# Mutations in a minibinder against phosphoglycerate mutase

The target is phosphoglycerate mutase.

Target sequence: MRFFIAVLGLTLSFAASTGLSAQQNYLANNTILIVRHAEKSPESGTGLTPQGENRAQLYTTYFRPFHDGGLNLTIDSLYAGADSKKSFRPRLTLEPLSKATGIPLHHEIGTTDPQALVNDLKTHPHGPHPLIAWRHSEIPNLIAAFGGSPSLLPESRWPDETYDWVVVLTTGPSAEVTSARLIREDLKVPLKR

Starting minibinder: MRRRRRRYYRWRFTFRKDGKEPTKEFILPADVDVDPILRSLQKQYPGYDYTVEYEVISEEESQ

Nothing here was tested at the bench: the structures and all effects on binding are computed predictions.

## Y9H/Y54F

The first mutant, Y9H/Y54F, gives a large predicted loss against the starting design, which serves as the baseline. Binder Y9, in the first strand, rests against target S149, while the smaller histidine only grazes it. Binder Y54, in the third strand, lies against target S149, L152 and A180 and hydrogen-bonds to the backbone of S149. Phenylalanine lacks the hydroxyl for that bond and here also loses contact with L152, although its backbone still bonds to A180. This mutant alone cannot apportion the loss between the two mutations, and both are discarded.

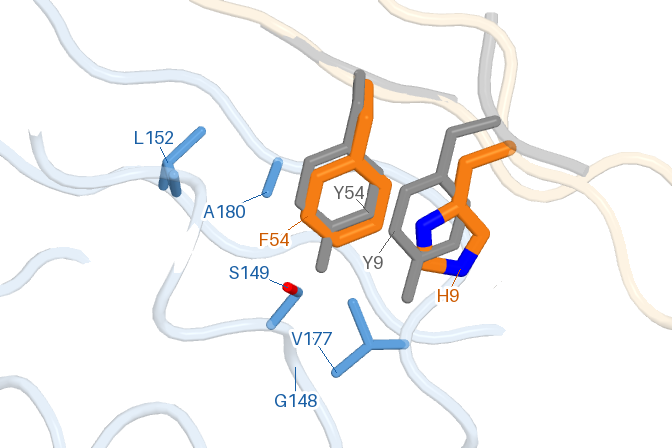
Y9H and Y54F beside target G148, S149, L152, V177 and A180, with old side chains in gray, new ones in orange and target residues in blue. Here and below, any dashes link polar atoms that lie close in one sampled model; some don't hold up in repeat predictions, and the text doesn't count them.

## D35K/T51M

D35K/T51M produces a predicted loss. In the binder's first helix, D35 touches target E155 and hydrogen-bonds to its backbone. Lysine might seem a natural partner for a glutamate, but it forms no salt bridge and gives up the hydrogen bond. In the third strand, methionine turns the faint contact of binder T51 with target L182 and I183 into firmer packing against I183. The missing hydrogen bond is a plausible cause of the loss, though neither mutation is isolated. The baseline is unchanged.

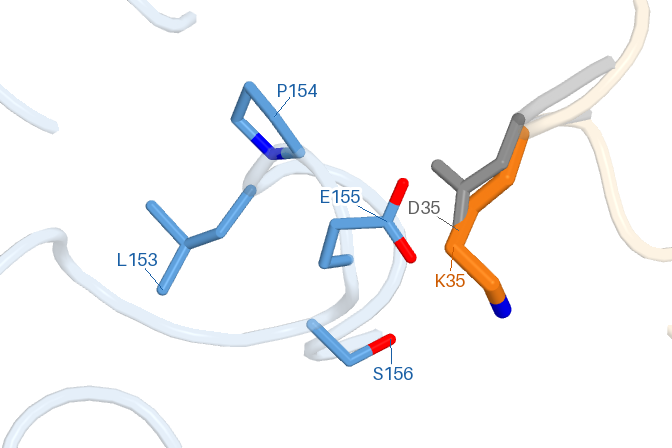
D35K beside target L153, P154, E155 and S156.

## Y54F

On its own, Y54F causes a large predicted loss. The binder's ring still meets target S149, L152 and A180, now reaches V177 as well, and keeps its main-chain bond to A180. What disappears is the hydrogen bond to the S149 backbone. This suggests that an aromatic ring at this site needs its hydroxyl, perhaps because it otherwise covers a polar backbone group without offering it a partner. Y54F is thus enough to produce a loss as large in kind as that of the first mutant, and tyrosine stays.

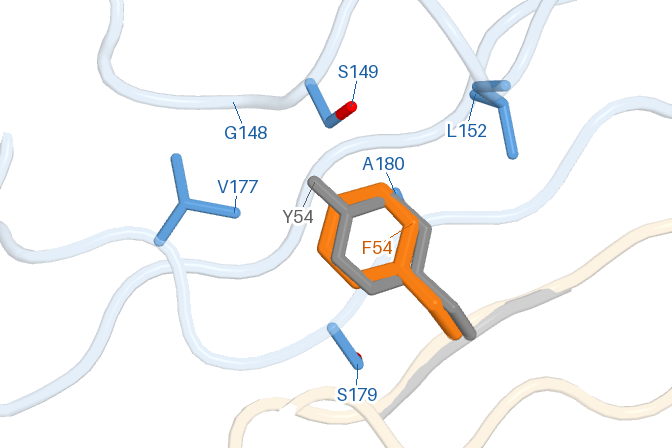
Y54F among target G148, S149, L152, V177, S179 and A180.

## D49Y/E55L

Predicted binding is essentially unchanged by D49Y/E55L. Both positions belong to the binder's third strand. D49 forms a salt bridge with target R184, and tyrosine keeps contact with the arginine while giving up the charge pairing. Binder residue 55 only brushes target T178 and S179, whether it is glutamate or leucine. The salt bridge therefore appears dispensable, or else the new side chains make up for it. Neither mutation is carried forward.

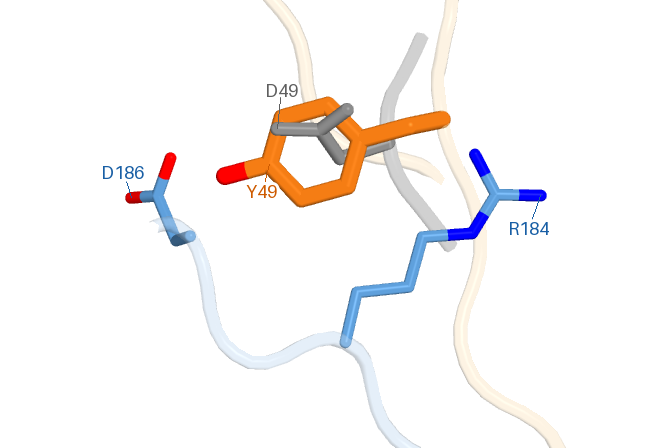
D49Y with target R184 and D186.

## V52Y

A large predicted loss follows from V52Y. Binder V52 sits against target L152, and its backbone hydrogen-bonds to target L182, helping to pair the binder's third strand with a strand of the target. With tyrosine, the complex can no longer be placed reliably, so there are no new contacts to interpret. A likely explanation is that the ring is too bulky for the space between the chains and disturbs the strand pairing. The baseline keeps its valine.

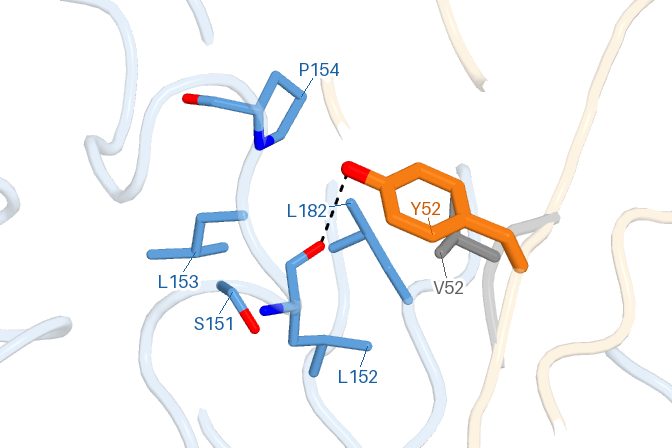
V52Y near target S151, L152, L153, P154 and L182.

## R39K/Y54Q

R39K/Y54Q shows neither a predicted gain nor a predicted loss. Binder R39, in the first helix, has only a marginal contact with target E155, and lysine makes no consistent contact at all. Glutamine at binder position 54 retains none of the tyrosine's interactions. However, the binder now docks in a different orientation, so the comparison is between two binding modes and says little about whether glutamine suits the original site. The mutant is not adopted.

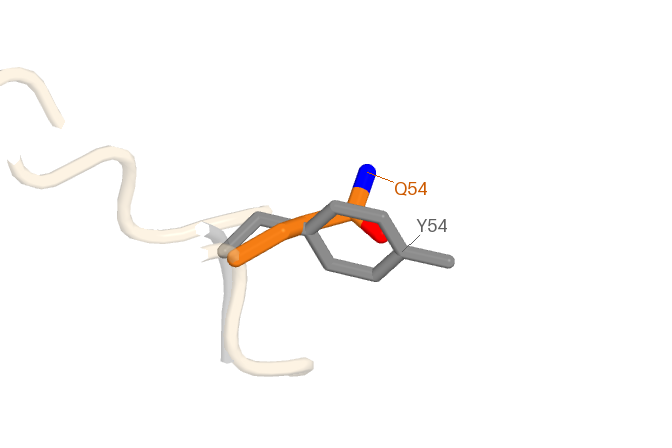
Y54Q with the old binder laid onto the new pose, where no target residue is near enough to be drawn.

## Y54I

With Y54I, predicted binding stays about level. Isoleucine keeps the contact with target L152 and the backbone bond to A180, but loses the hydrogen bond to S149 and the packing against S149 and A180. Elsewhere, binder V52 gains a contact with target L182, and binder E53 loses its salt bridge to target R181.

The S149 hydrogen bond is therefore not an absolute requirement. One reading is that isoleucine, unlike phenylalanine, stays clear of S149 and leaves its backbone free to meet water, while the added packing nearby offsets what is lost. The baseline retains Y54.

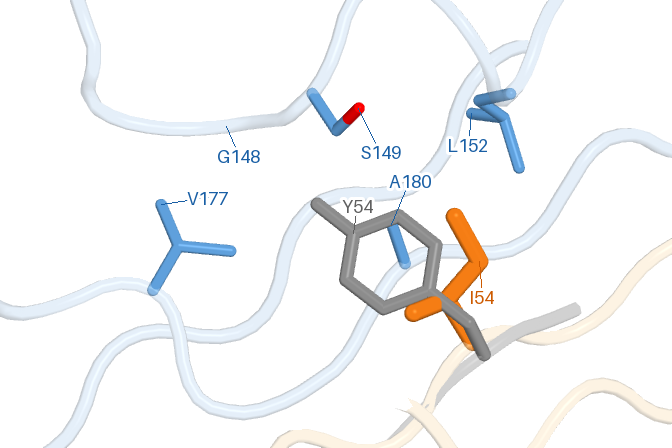
Y54I among target G148, S149, L152, V177 and A180.

## V56L

The V56L mutant suffers a large predicted loss. Like valine, leucine at this third-strand position lies against target T178 and shares a backbone hydrogen bond with it. New interactions even appear: binder Y9 bonds to the backbone of target V177, binder W11 meets target S149, and binder D35 bonds to target S156. The contacts do not explain the result. Valine, which branches at its β-carbon, generally favors strands more than leucine does, and that may matter here. V56 is kept.

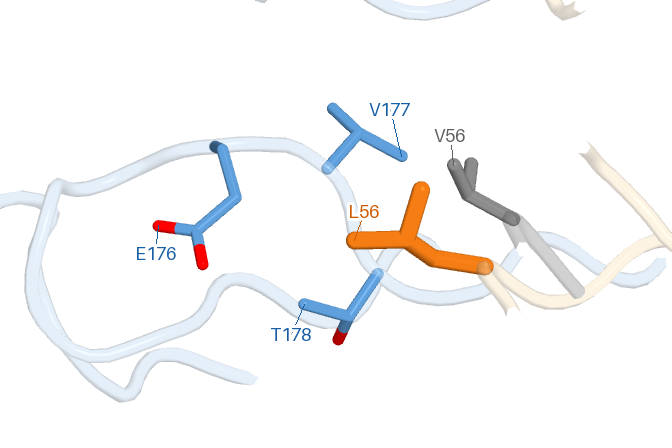
V56L beside target E176, V177 and T178.

## L38K/Y54F

L38K/Y54F also registers a large predicted loss. Binder L38, in the first helix, makes a nonpolar contact with target P154, which lysine exchanges for hydrogen bonds to the backbone of target S151 and L153. Binder F54 spreads over target G148, S149, L152, V177 and A180 but again cannot hydrogen-bond to S149. Binder D35 also lies close to the like charge of target E155. Because Y54F alone is so costly, the effect of L38K is unresolved, except that it does not rescue the phenylalanine. Both mutations are dropped.

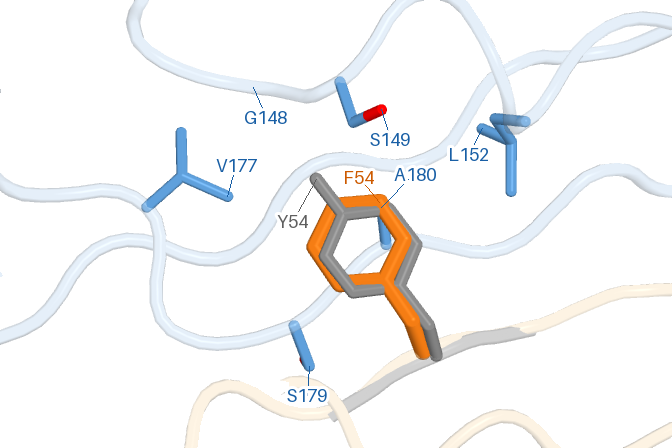
Y54F in the double mutant, with target G148, S149, L152, V177, S179 and A180.

## V52L/Y54I

Combining V52L with Y54I leads to a large predicted loss. Binder I54 makes the same contacts as in the single mutant. Binder L52 preserves the backbone bond to target L182 but no longer meets target L152, and binder W11 loses its contact with L152 too. Since Y54I alone is neutral, the comparison points to V52L, at least in this background. Leucine branches farther from the backbone than valine and may fit poorly here, loosening the nonpolar cluster around target L152. The starting design remains the baseline.

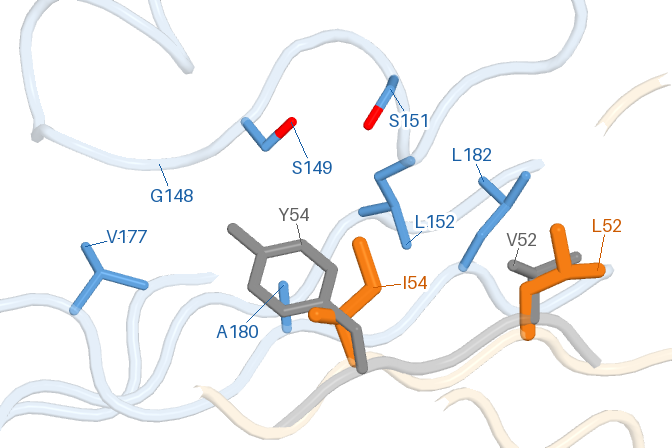
V52L and Y54I with target G148, S149, S151, L152, V177, A180 and L182.

## D35N

D35N yields a predicted gain. Asparagine has nearly the same shape as aspartate, and it preserves both the contact with target E155 and the hydrogen bond to its backbone. The likely benefit is the removal of a negative charge next to that glutamate. Lysine also removed the charge but lost the bond, which suggests that the position favors a short, neutral, hydrogen-bonding side chain. The gain comes even though binder D49 loses its salt bridge to target R184. D35N becomes the new baseline.

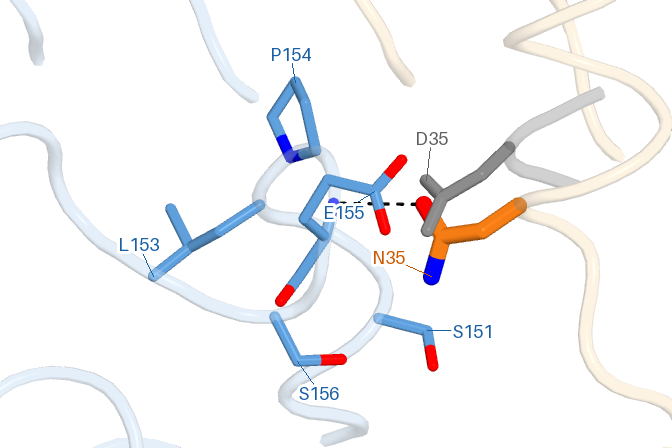
D35N beside target S151, L153, P154, E155 and S156.

## T51V

Against the new baseline, T51V makes no appreciable difference to predicted binding. Replacing the threonine hydroxyl with a methyl group lets this third-strand binder residue settle against target I183, where before it only skimmed L182 and I183. Meanwhile, binder D49 loses contact with target R184. The two changes may cancel, or both may be minor. T51 is retained.

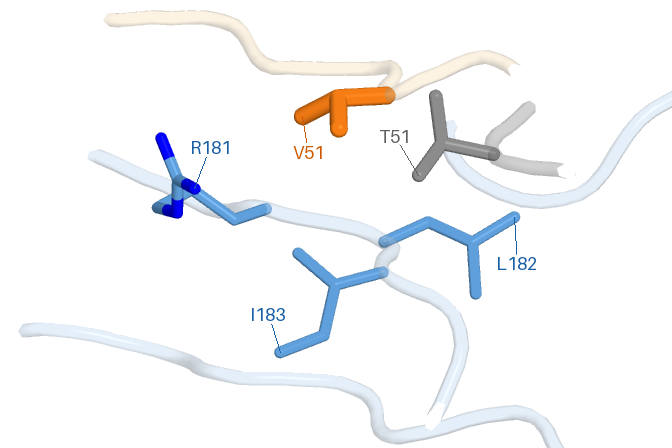
T51V near target R181, L182 and I183.

## E53Y

E53Y is likewise neutral in the prediction. Binder E53, in the third strand, lies against target R181 and forms a salt bridge with it. Tyrosine gives up the charge pair but stays against the arginine and extends to target S179. A broader contact surface seems to substitute for the salt bridge without improving on it, and the baseline stands.

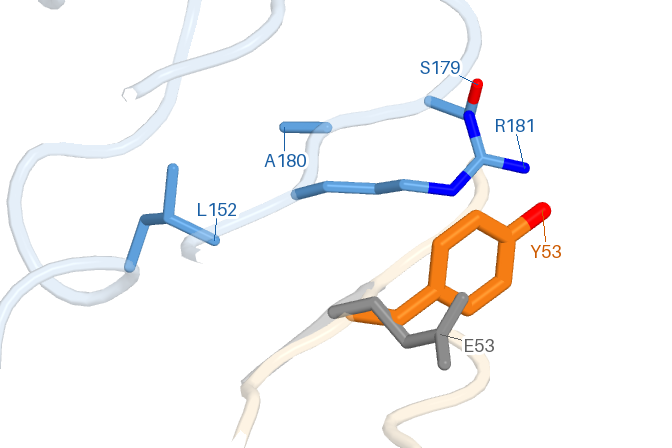
E53Y with target L152, S179, A180 and R181.

## R10L/E61V

No clear predicted gain or loss accompanies R10L/E61V. Binder R10 is in the first strand and binder E61 is in a loop near the C-terminus. Neither position engages the target consistently before or after mutation, which fits the lack of effect. These mutations are left out.

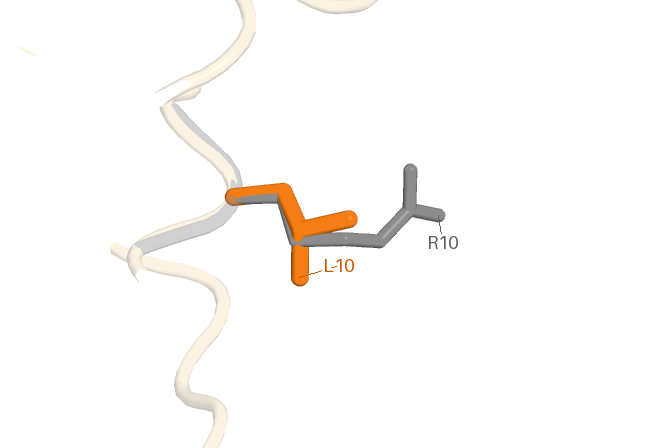
R10L, with no target residue close enough to be drawn.

## Q42L/V52I

Q42L/V52I brings a predicted gain. Binder position 42, in the first helix, has no lasting contact with the target as either residue. At binder position 52, isoleucine keeps the backbone bond to target L182, and its side chain meets target P154 and L182 in place of L152. The salt bridge between binder D49 and target R184 also returns.

Isoleucine adds a carbon while keeping valine's β-branching, so it may fill the site in a way that leucine and tyrosine cannot. L42 could also contribute indirectly by stabilizing the helix, and the two effects are not separated. Both mutations join the baseline.

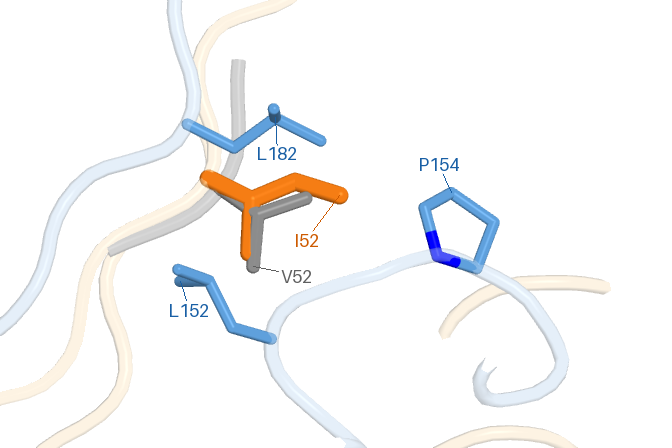
V52I with target L152, P154 and L182.

## The final design

The best design is D35N/Q42L/V52I, which shows a large predicted gain over the start and has a confidently modelled interface. In this complex, binder R39 also forms a salt bridge with target E155, and binder Y50 rests against target P154.

Final sequence: MRRRRRRYYRWRFTFRKDGKEPTKEFILPADVDVNPILRSLLKQYPGYDYTIEYEVISEEESQ

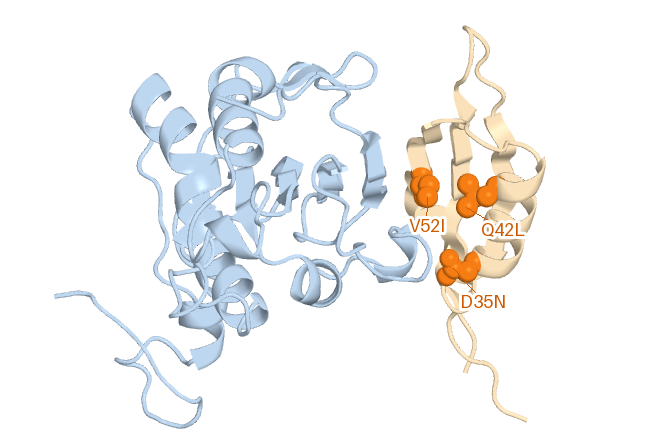
The final complex, with the target in pale blue, the binder in pale orange and the side chains that differ from the start as orange spheres.

## What the predictions favor

The predictions favor a binder strand paired along the target's strand, with binder residues 52, 54 and 56 bonded through their backbones to target L182, A180 and T178. Position 52 does best with a β-branched nonpolar residue, with isoleucine in the best design, and position 56 prefers valine to leucine. Position 54 suits tyrosine, whose hydroxyl reaches the backbone of target S149, although isoleucine is tolerated.

Beside the strand, a neutral asparagine at binder position 35 is favored next to target E155. Binder Y9, W11 and L38 cover target S149, S151, L152 and P154, but none is tested alone. The salt bridges from binder positions 49 and 53 to the target's arginines appear replaceable, and extra nonpolar contact at position 51 brings no evident benefit.

The residues to avoid are phenylalanine at 54, tyrosine at 52, leucine at 56, and probably leucine at 52 and lysine at 35. Across these mutants, side-chain shape along the paired strand and satisfied backbone groups appear to be better guides to predicted binding than added contacts.